# Substitutions in a minibinder against a cyclophilin TM1367-like protein

The target was a bacterial cyclophilin TM1367-like domain-containing protein.

Target sequence: MSAIRIFWPSGQVTITLRDTISAKALLAARPIQSTANIWGDEVYCQVPFTVAPEADASTVVDKGAVCFWLEGNALALLFGPTPISSSNECRLISAANILGHIDGNPELLRSINQHNPIRIEPV

Starting binder sequence: SRSLTPEEEAELRALLADLRRKFEKELAEFRRKNPGVSAGWVAEIRREFQNHLRVATESFTRFKLNQ

Modelled complex:
């Protein structure tokens, strides 16, 4: 079971990765420096790789999911509703491959601000 | 550094058009489910969607220019 760490100025989280093509691409691309984009309770940041849609790609995901947003080639972290969500669902703008889950409390992501530097590193 | 070819520009336009189509479908469904939502809030959703278009454009361009 593989893991990564994501850092921003005010915090960090560990992500447990699935065994998927997207997760392998993320592992291979570390270390990554990127910039945060905020959309409700979603943080997304560009990453330096692309992958094809996977069989379980989805627009709605569980709280704490870590995803690869296909059109943007971005790592996306969902911790609650976005501006287009109904109810409490975690809804991306369009389909994403699900590549892992945040360890611990996903509410920590709420401290990430627009334009914060994001670092993605090995554990 | 090179620029995108006309074929790559057309591919980018198609990608962005498809993303807009998906977004408008989701926004229409959101408004249907939330009929009291203010015009100002809808305008903010549309403004934030422009950031998604920017990210998609930058990503597309970066990957094409690195080939």

All structures here were modeled, so every effect on binding is a prediction rather than a measurement.

## Round 1: E58I, S59Q and F63A

On the binder's second helix, Glu58 hydrogen-bonded to target Gln46, Ser59 bonded to target Gly72 and Asn73, and Phe63 grazed target Thr50. In the model, the three substitutions appeared inconsequential for binding, and the starting design remained the running best. Binder Gln59 reached the backbone of target Val47 and Asn73, while Ile58 gave up its hydrogen bond, so gains and losses may have canceled.

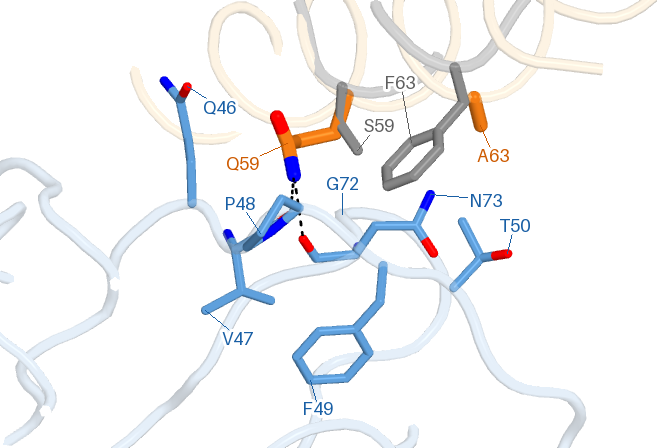
S59Q and F63A near target Gln46, Thr50 and Asn73, with old side chains gray, new ones orange and target residues blue. Only one of the repeated predictions is pictured each time, with dashes for its possible hydrogen bonds; some don't hold up in repeat predictions, and the text doesn't count them.

## Round 2: L19D, E26S and S59R

On the binder's first helix, Leu19 rested against target Trp69 and Glu71, and Glu26 formed a salt bridge with target Arg91. Ser59 held its two target partners. Checked computationally, the variant looked like a major downgrade and was dropped. No reliable bound arrangement emerged to explain this, though aspartate beside target Glu71 could have been repelled.

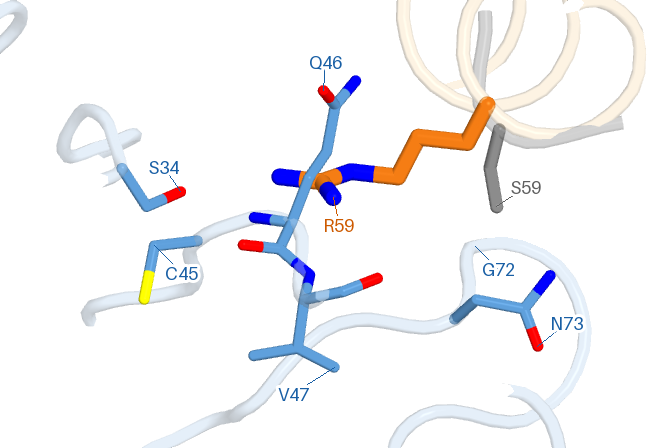
S59R, superimposed on the earlier design's pose, near target Gln46, Gly72 and Asn73.

## Round 3: F30Y, R62E and F63A

Binder Phe30 lay against target loop residue Ile84, Arg62 hydrogen-bonded to target Gln46, and Phe63 skimmed target Thr50. The variant was predicted to gain affinity and became the running best. The new residues kept the same partners, while binder Ser59 settled against target Gln46 and Gly72, and binder Val55 and Glu58 lost contacts with that glutamine. Repacking may have helped, but no single substitution could be credited.

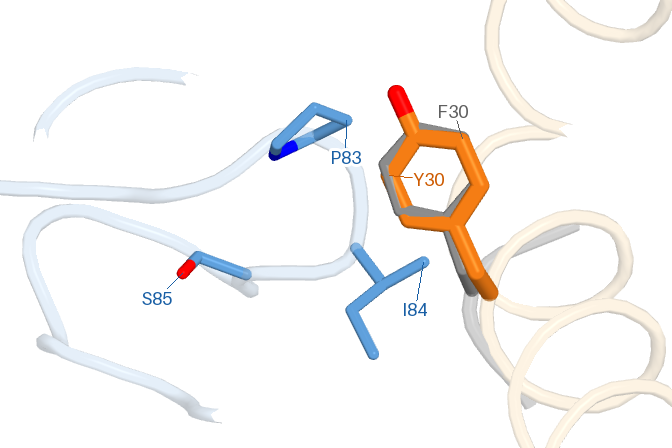
F30Y beside target Pro83, Ile84 and Ser85.

## Round 4: L19W and K33H

Binder Leu19 contacted target Trp69 and Glu71, while Lys33 only brushed target Ser86. For the modeled complex, this pair was a strongly affinity-reducing change and was discarded. Binder Trp19 hydrogen-bonded to target Glu71 but left Trp69, and binder His33 made no lasting contact. The bulky indole probably fitted poorly where leucine had covered the target's aromatic ring.

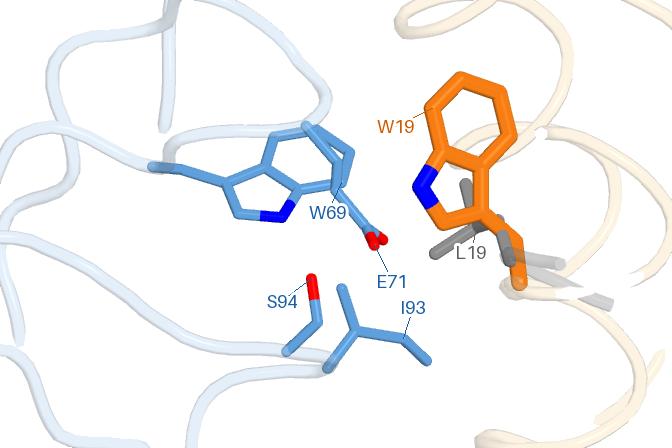
L19W among target Trp69, Glu71 and Ile93.

## Round 5: F23W and H52R

Binder Phe23 leaned on target Ile93, and His52 nestled among target Trp39, Tyr44, Trp69 and Ile93. Predicted binding was severely impaired, and the running best stood. Binder Arg52 gained a salt bridge to target Glu42 but lost Trp39. Binder Trp23 reached target Trp69, while binder Leu19, Glu26 and Ile45 lost contacts. The larger side chains may have unsettled the surrounding fit.

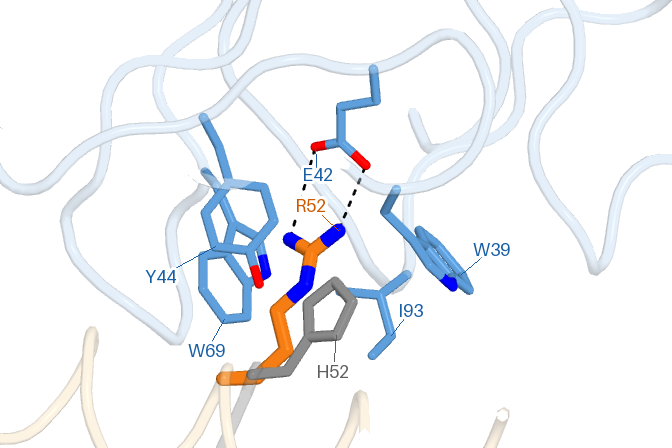
H52R among target Trp39, Glu42, Tyr44 and Trp69.

## Round 6: P6E and W41R

Binder Pro6, early in the first helix, had no regular target partner, and Trp41, on the second, lay against target Pro83. The pair appeared beneficial to predicted binding and joined the running best. Binder Glu6 stayed clear of the target, and Arg41 only grazed target Pro83. The contacts did not explain the gain.

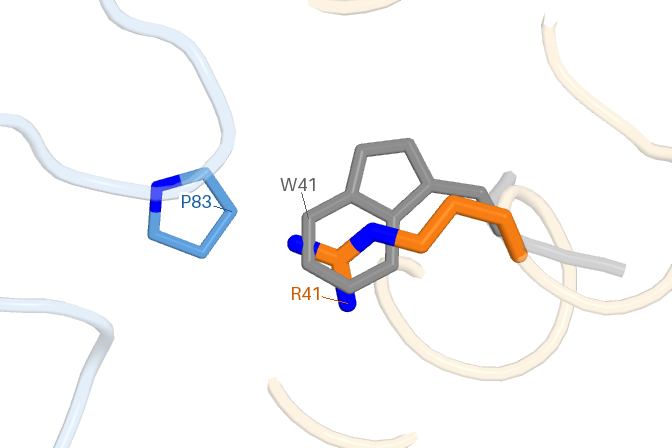
W41R beside target Pro83.

## Round 7: L15F and K22M

Binder Leu15 lightly touched target Glu71, with which binder Lys22 formed a salt bridge. On computation, the variant looked like a steep downgrade and was set aside. Binder Phe15 pressed against target Glu71, but neutral Met22 could not pair with its charge. Losing the salt bridge was a plausible cause.

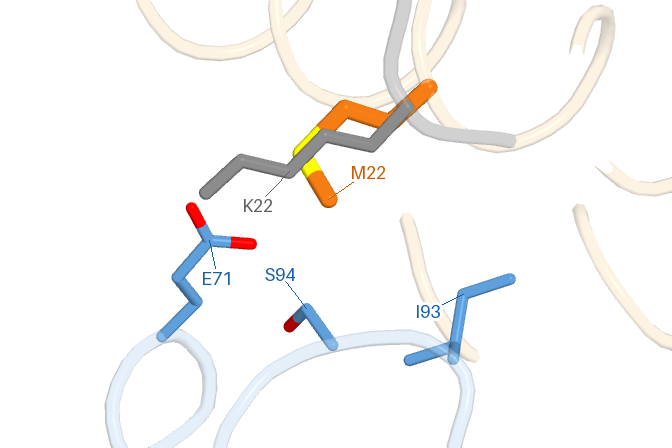
K22M near target Glu71, Ile93 and Ser94.

## Round 8: L19S and N51R

In the running best, Leu19 now sat against target Trp69 and Ile93, and Asn51 hydrogen-bonded to target Asn37 and Tyr44. The variant lost much of its predicted affinity and was not kept. Binder Ser19 bonded instead to target Glu71, and Arg51 to target Gln114 and the Ile38 backbone. These bonds apparently could not replace the original contacts or the binder's Lys22 salt bridge, which also vanished.

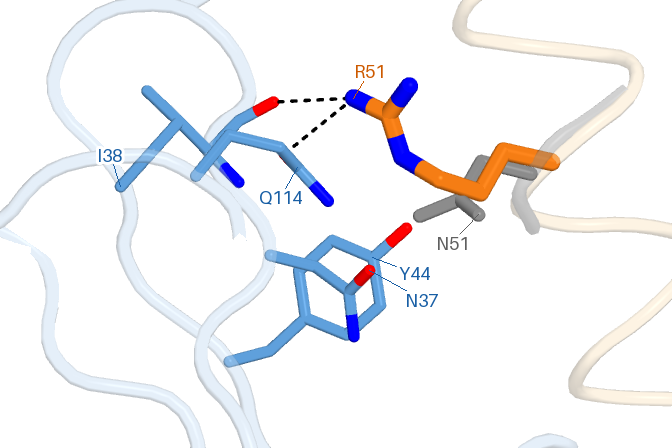
N51R among target Asn37, Ile38, Tyr44 and Gln114.

## Round 9: L19Q, E26Y and K33L

Binder Leu19 covered target Trp69 and Ile93, Glu26 met target Ile84 and Arg91, and Lys33 hydrogen-bonded to target Ser86. In the modeled complex, the change was sharply affinity-reducing and was rejected. Binder Gln19 turned to target Glu71, Tyr26 hydrogen-bonded to target Arg91, and Leu33 disengaged. Again a polar residue 19 accompanied loss of the Lys22 salt bridge, suggesting that leucine helped seat the first helix.

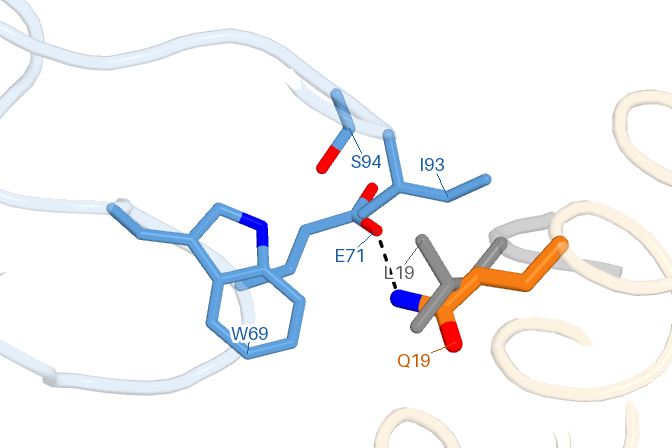
L19Q near target Trp69, Glu71 and Ile93.

## Round 10: I45V, H52F and A63I

Binder Ile45 rested on target Pro83, His52 occupied the target's aromatic cluster, and Ala63 skimmed target Thr50 and Asn73. Binding-wise, the variant was predicted to be greatly impaired and was dropped. Binder Phe52 kept histidine's neighbors and Ile63 gained packing, but Val45 made only faint contact, and Val55 and Ser59 lost packing. The second helix may have sat less snugly.

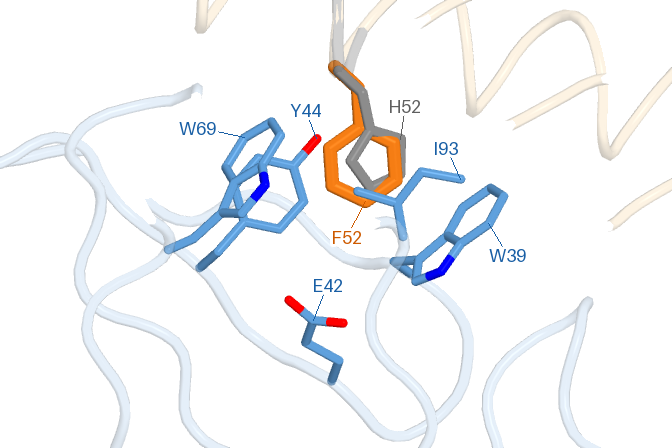
H52F among target Trp39, Tyr44, Trp69 and Ile93.

## Round 11: F23P, E26K and R54H

Binder Phe23 touched target Ile93, Glu26 paired with target Arg91, and Arg54 hydrogen-bonded to target Asn37. The set appeared highly detrimental to modeled binding and was discarded. Binder Lys26 brought positive charge close to target Arg91, and His54 lost target Asn37. Binder Pro23 still met target Ile93, but proline lacks a backbone amide hydrogen and may have distorted the helix.

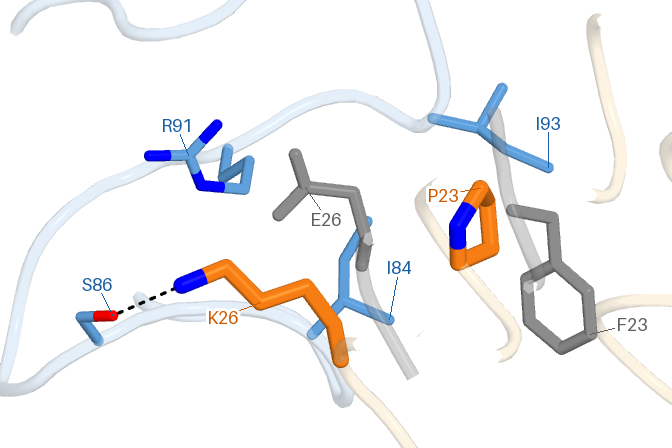
E26K and F23P near target Ile84, Ser86, Arg91 and Ile93.

## Round 12: F23I and R54E

Binder Phe23 and Arg54 again began against target Ile93 and Asn37, respectively. Checked in the model, the pair looked like a downgrade, leaving the running best in place. Binder Ile23 retained its partner, whereas Glu54 had none, and Leu19, Glu26 and Tyr30 lost contacts. Either the missing hydrogen bond or the smaller residue 23 could have been responsible.

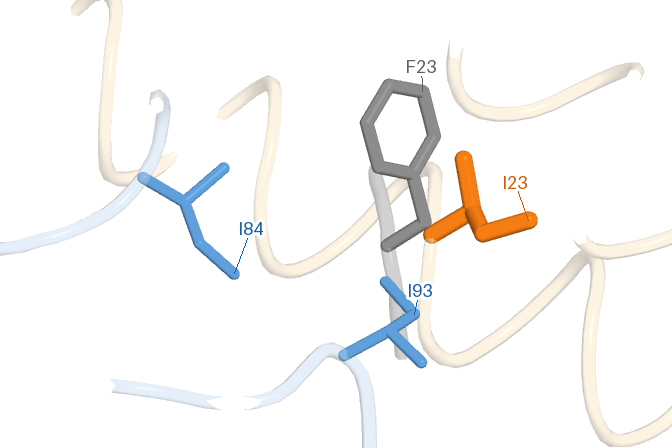
F23I beside target Ile84 and Ile93.

## Round 13: Y30W, R54K and E62W

Binder Tyr30 lay on target Ile84, Arg54 bonded to target Asn37, and Glu62 now only brushed target Gln46. The variant was predicted to lose substantial affinity and was rejected. Binder Trp30 added a bond to the target's Ser85 backbone, and Trp62 reached target Pro48 and Phe49. Binder Lys54 held no stable contact, suggesting that positive charge alone could not replace arginine's reach.

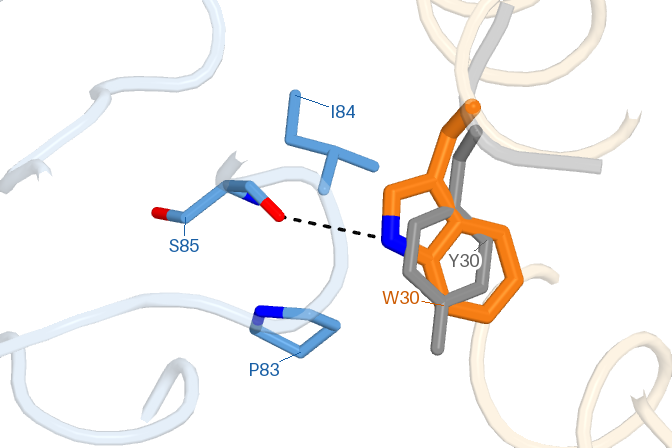
Y30W beside target Pro83, Ile84 and Ser85.

## Round 14: L15K, H52F and A63N

Binder His52 filled the target's aromatic cluster, while Leu15 grazed target Glu71 and Ala63 grazed target Thr50 and Asn73. For the computed complex, this was an affinity-reducing change and was not retained. Binder Lys15 formed no salt bridge, though Asn63 hydrogen-bonded to target Thr50. As in round 10, binder Phe52 came with lost packing at Val55 and Ser59, hinting that its larger ring shifted the helix.

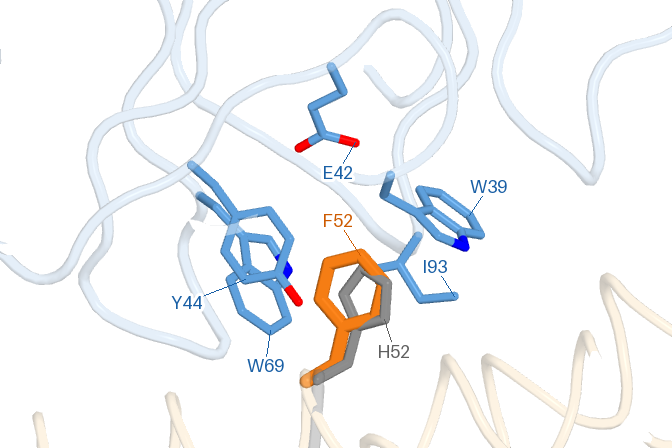
H52F surrounded by target Trp39, Glu42, Tyr44 and Trp69.

## Round 15: I45T, H52Y and E62Q

Binder Ile45 met target Pro83, His52 sat among the target's aromatic rings, and Glu62 skimmed target Gln46. Predicted binding was heavily impaired, and the running best stood. Binder Tyr52 added a hydrogen bond to target Glu42, and Thr45 kept its partner, but Gln62 disengaged and Leu19 lost target Trp69. Extra bulk at position 52 may again have outweighed a new polar contact.

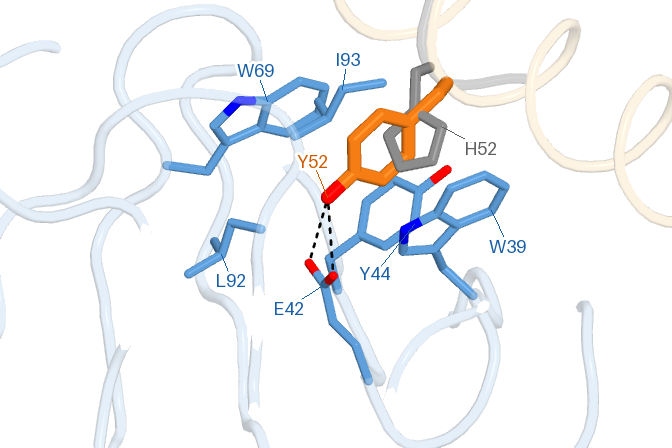
H52Y among target Trp39, Glu42, Tyr44 and Trp69.

## Round 16: E26G, Y30F and L53Y

Binder Glu26 and Tyr30 both touched target Ile84, the former also pairing with target Arg91, while binder Leu53 had no consistent partner. The substitutions appeared beneficial to predicted binding, and the variant became the running best. The restored binder Phe30 lay against target Ile84 and Ser85, Gly26 gave up the salt bridge, and Tyr53 stayed off the target. Glycine may have made room for the target loop, although its effect was not isolated.

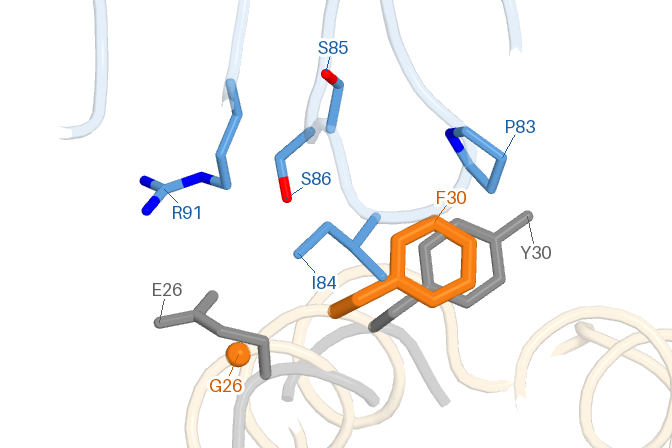
Y30F and E26G near target Ile84, Ser85 and Arg91.

## Round 17: F23W, A56R and E62Q

Binder Phe23 rested on target Ile93, Ala56 lightly touched target Glu71 and Gly72, and Glu62 hydrogen-bonded to target Gln46. Evaluated computationally, the variant looked like a large downgrade and was dropped. Binder Trp23 and Gln62 kept those partners, and Arg56 bonded to the target's Glu71 backbone. However, binder Asn51 lost its hydrogen bonds and Leu19 left target Trp69, possibly through crowding by the larger side chains.

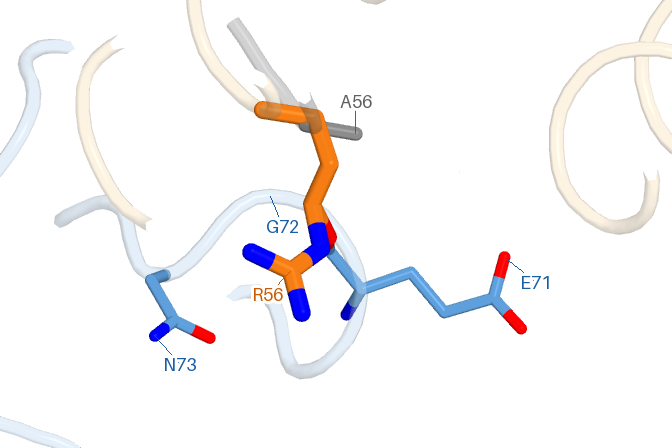
A56R beside target Glu71, Gly72 and Asn73.

## The final design and what the predictions favored

The best design came from round 16 and was predicted to bind far better than the start. It carried P6E, E26G, W41R, L53Y, R62E and F63A.

Final binder sequence: SRSLTEEEEAELRALLADLRRKFEKGLAEFRRKNPGVSAGRVAEIRREFQNHYRVATESFTEAKLNQ

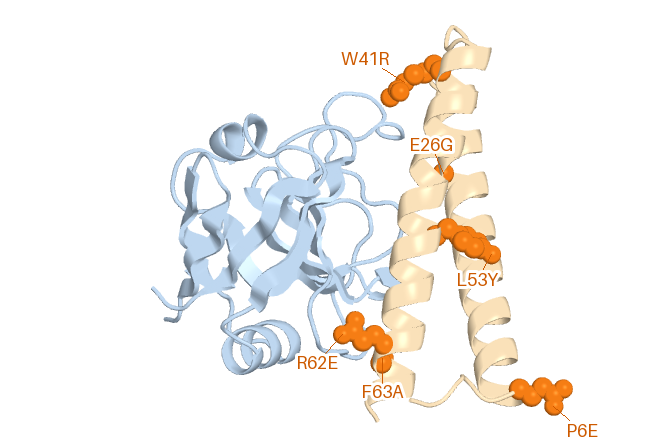
The final complex, with the target pale blue, the binder pale orange and side chains that differ from the start as orange spheres.

Because substitutions came in groups, preferences at single positions remained inferences. On the binder's first helix, the predictions favored hydrophobic side chains of fitting size: Leu19 on target Trp69, Phe23 on target Ile93, and Phe30 on target Ile84 and Ser85. They also favored positive Lys22 opposite target Glu71, whereas the salt bridge to target Arg91 was dispensable.

On the second helix, they favored compact His52 among target Trp39, Tyr44, Trp69 and Ile93, flanked by the binder's nonpolar Ile45, Phe49 and Val55. Polar side chains supplied the surrounding hydrogen bonds, from binder Asn51 and Arg54 to target Asn37, and from binder Ser59 and Glu62 to target Gln46.

The predictions disfavored variants with polar or oversized residues at binder position 19, larger residues at 52 or 56, or replacements for Lys22, Phe23, Asn51 or Arg54. A new hydrogen bond seldom seemed to compensate for disturbing the packing around it.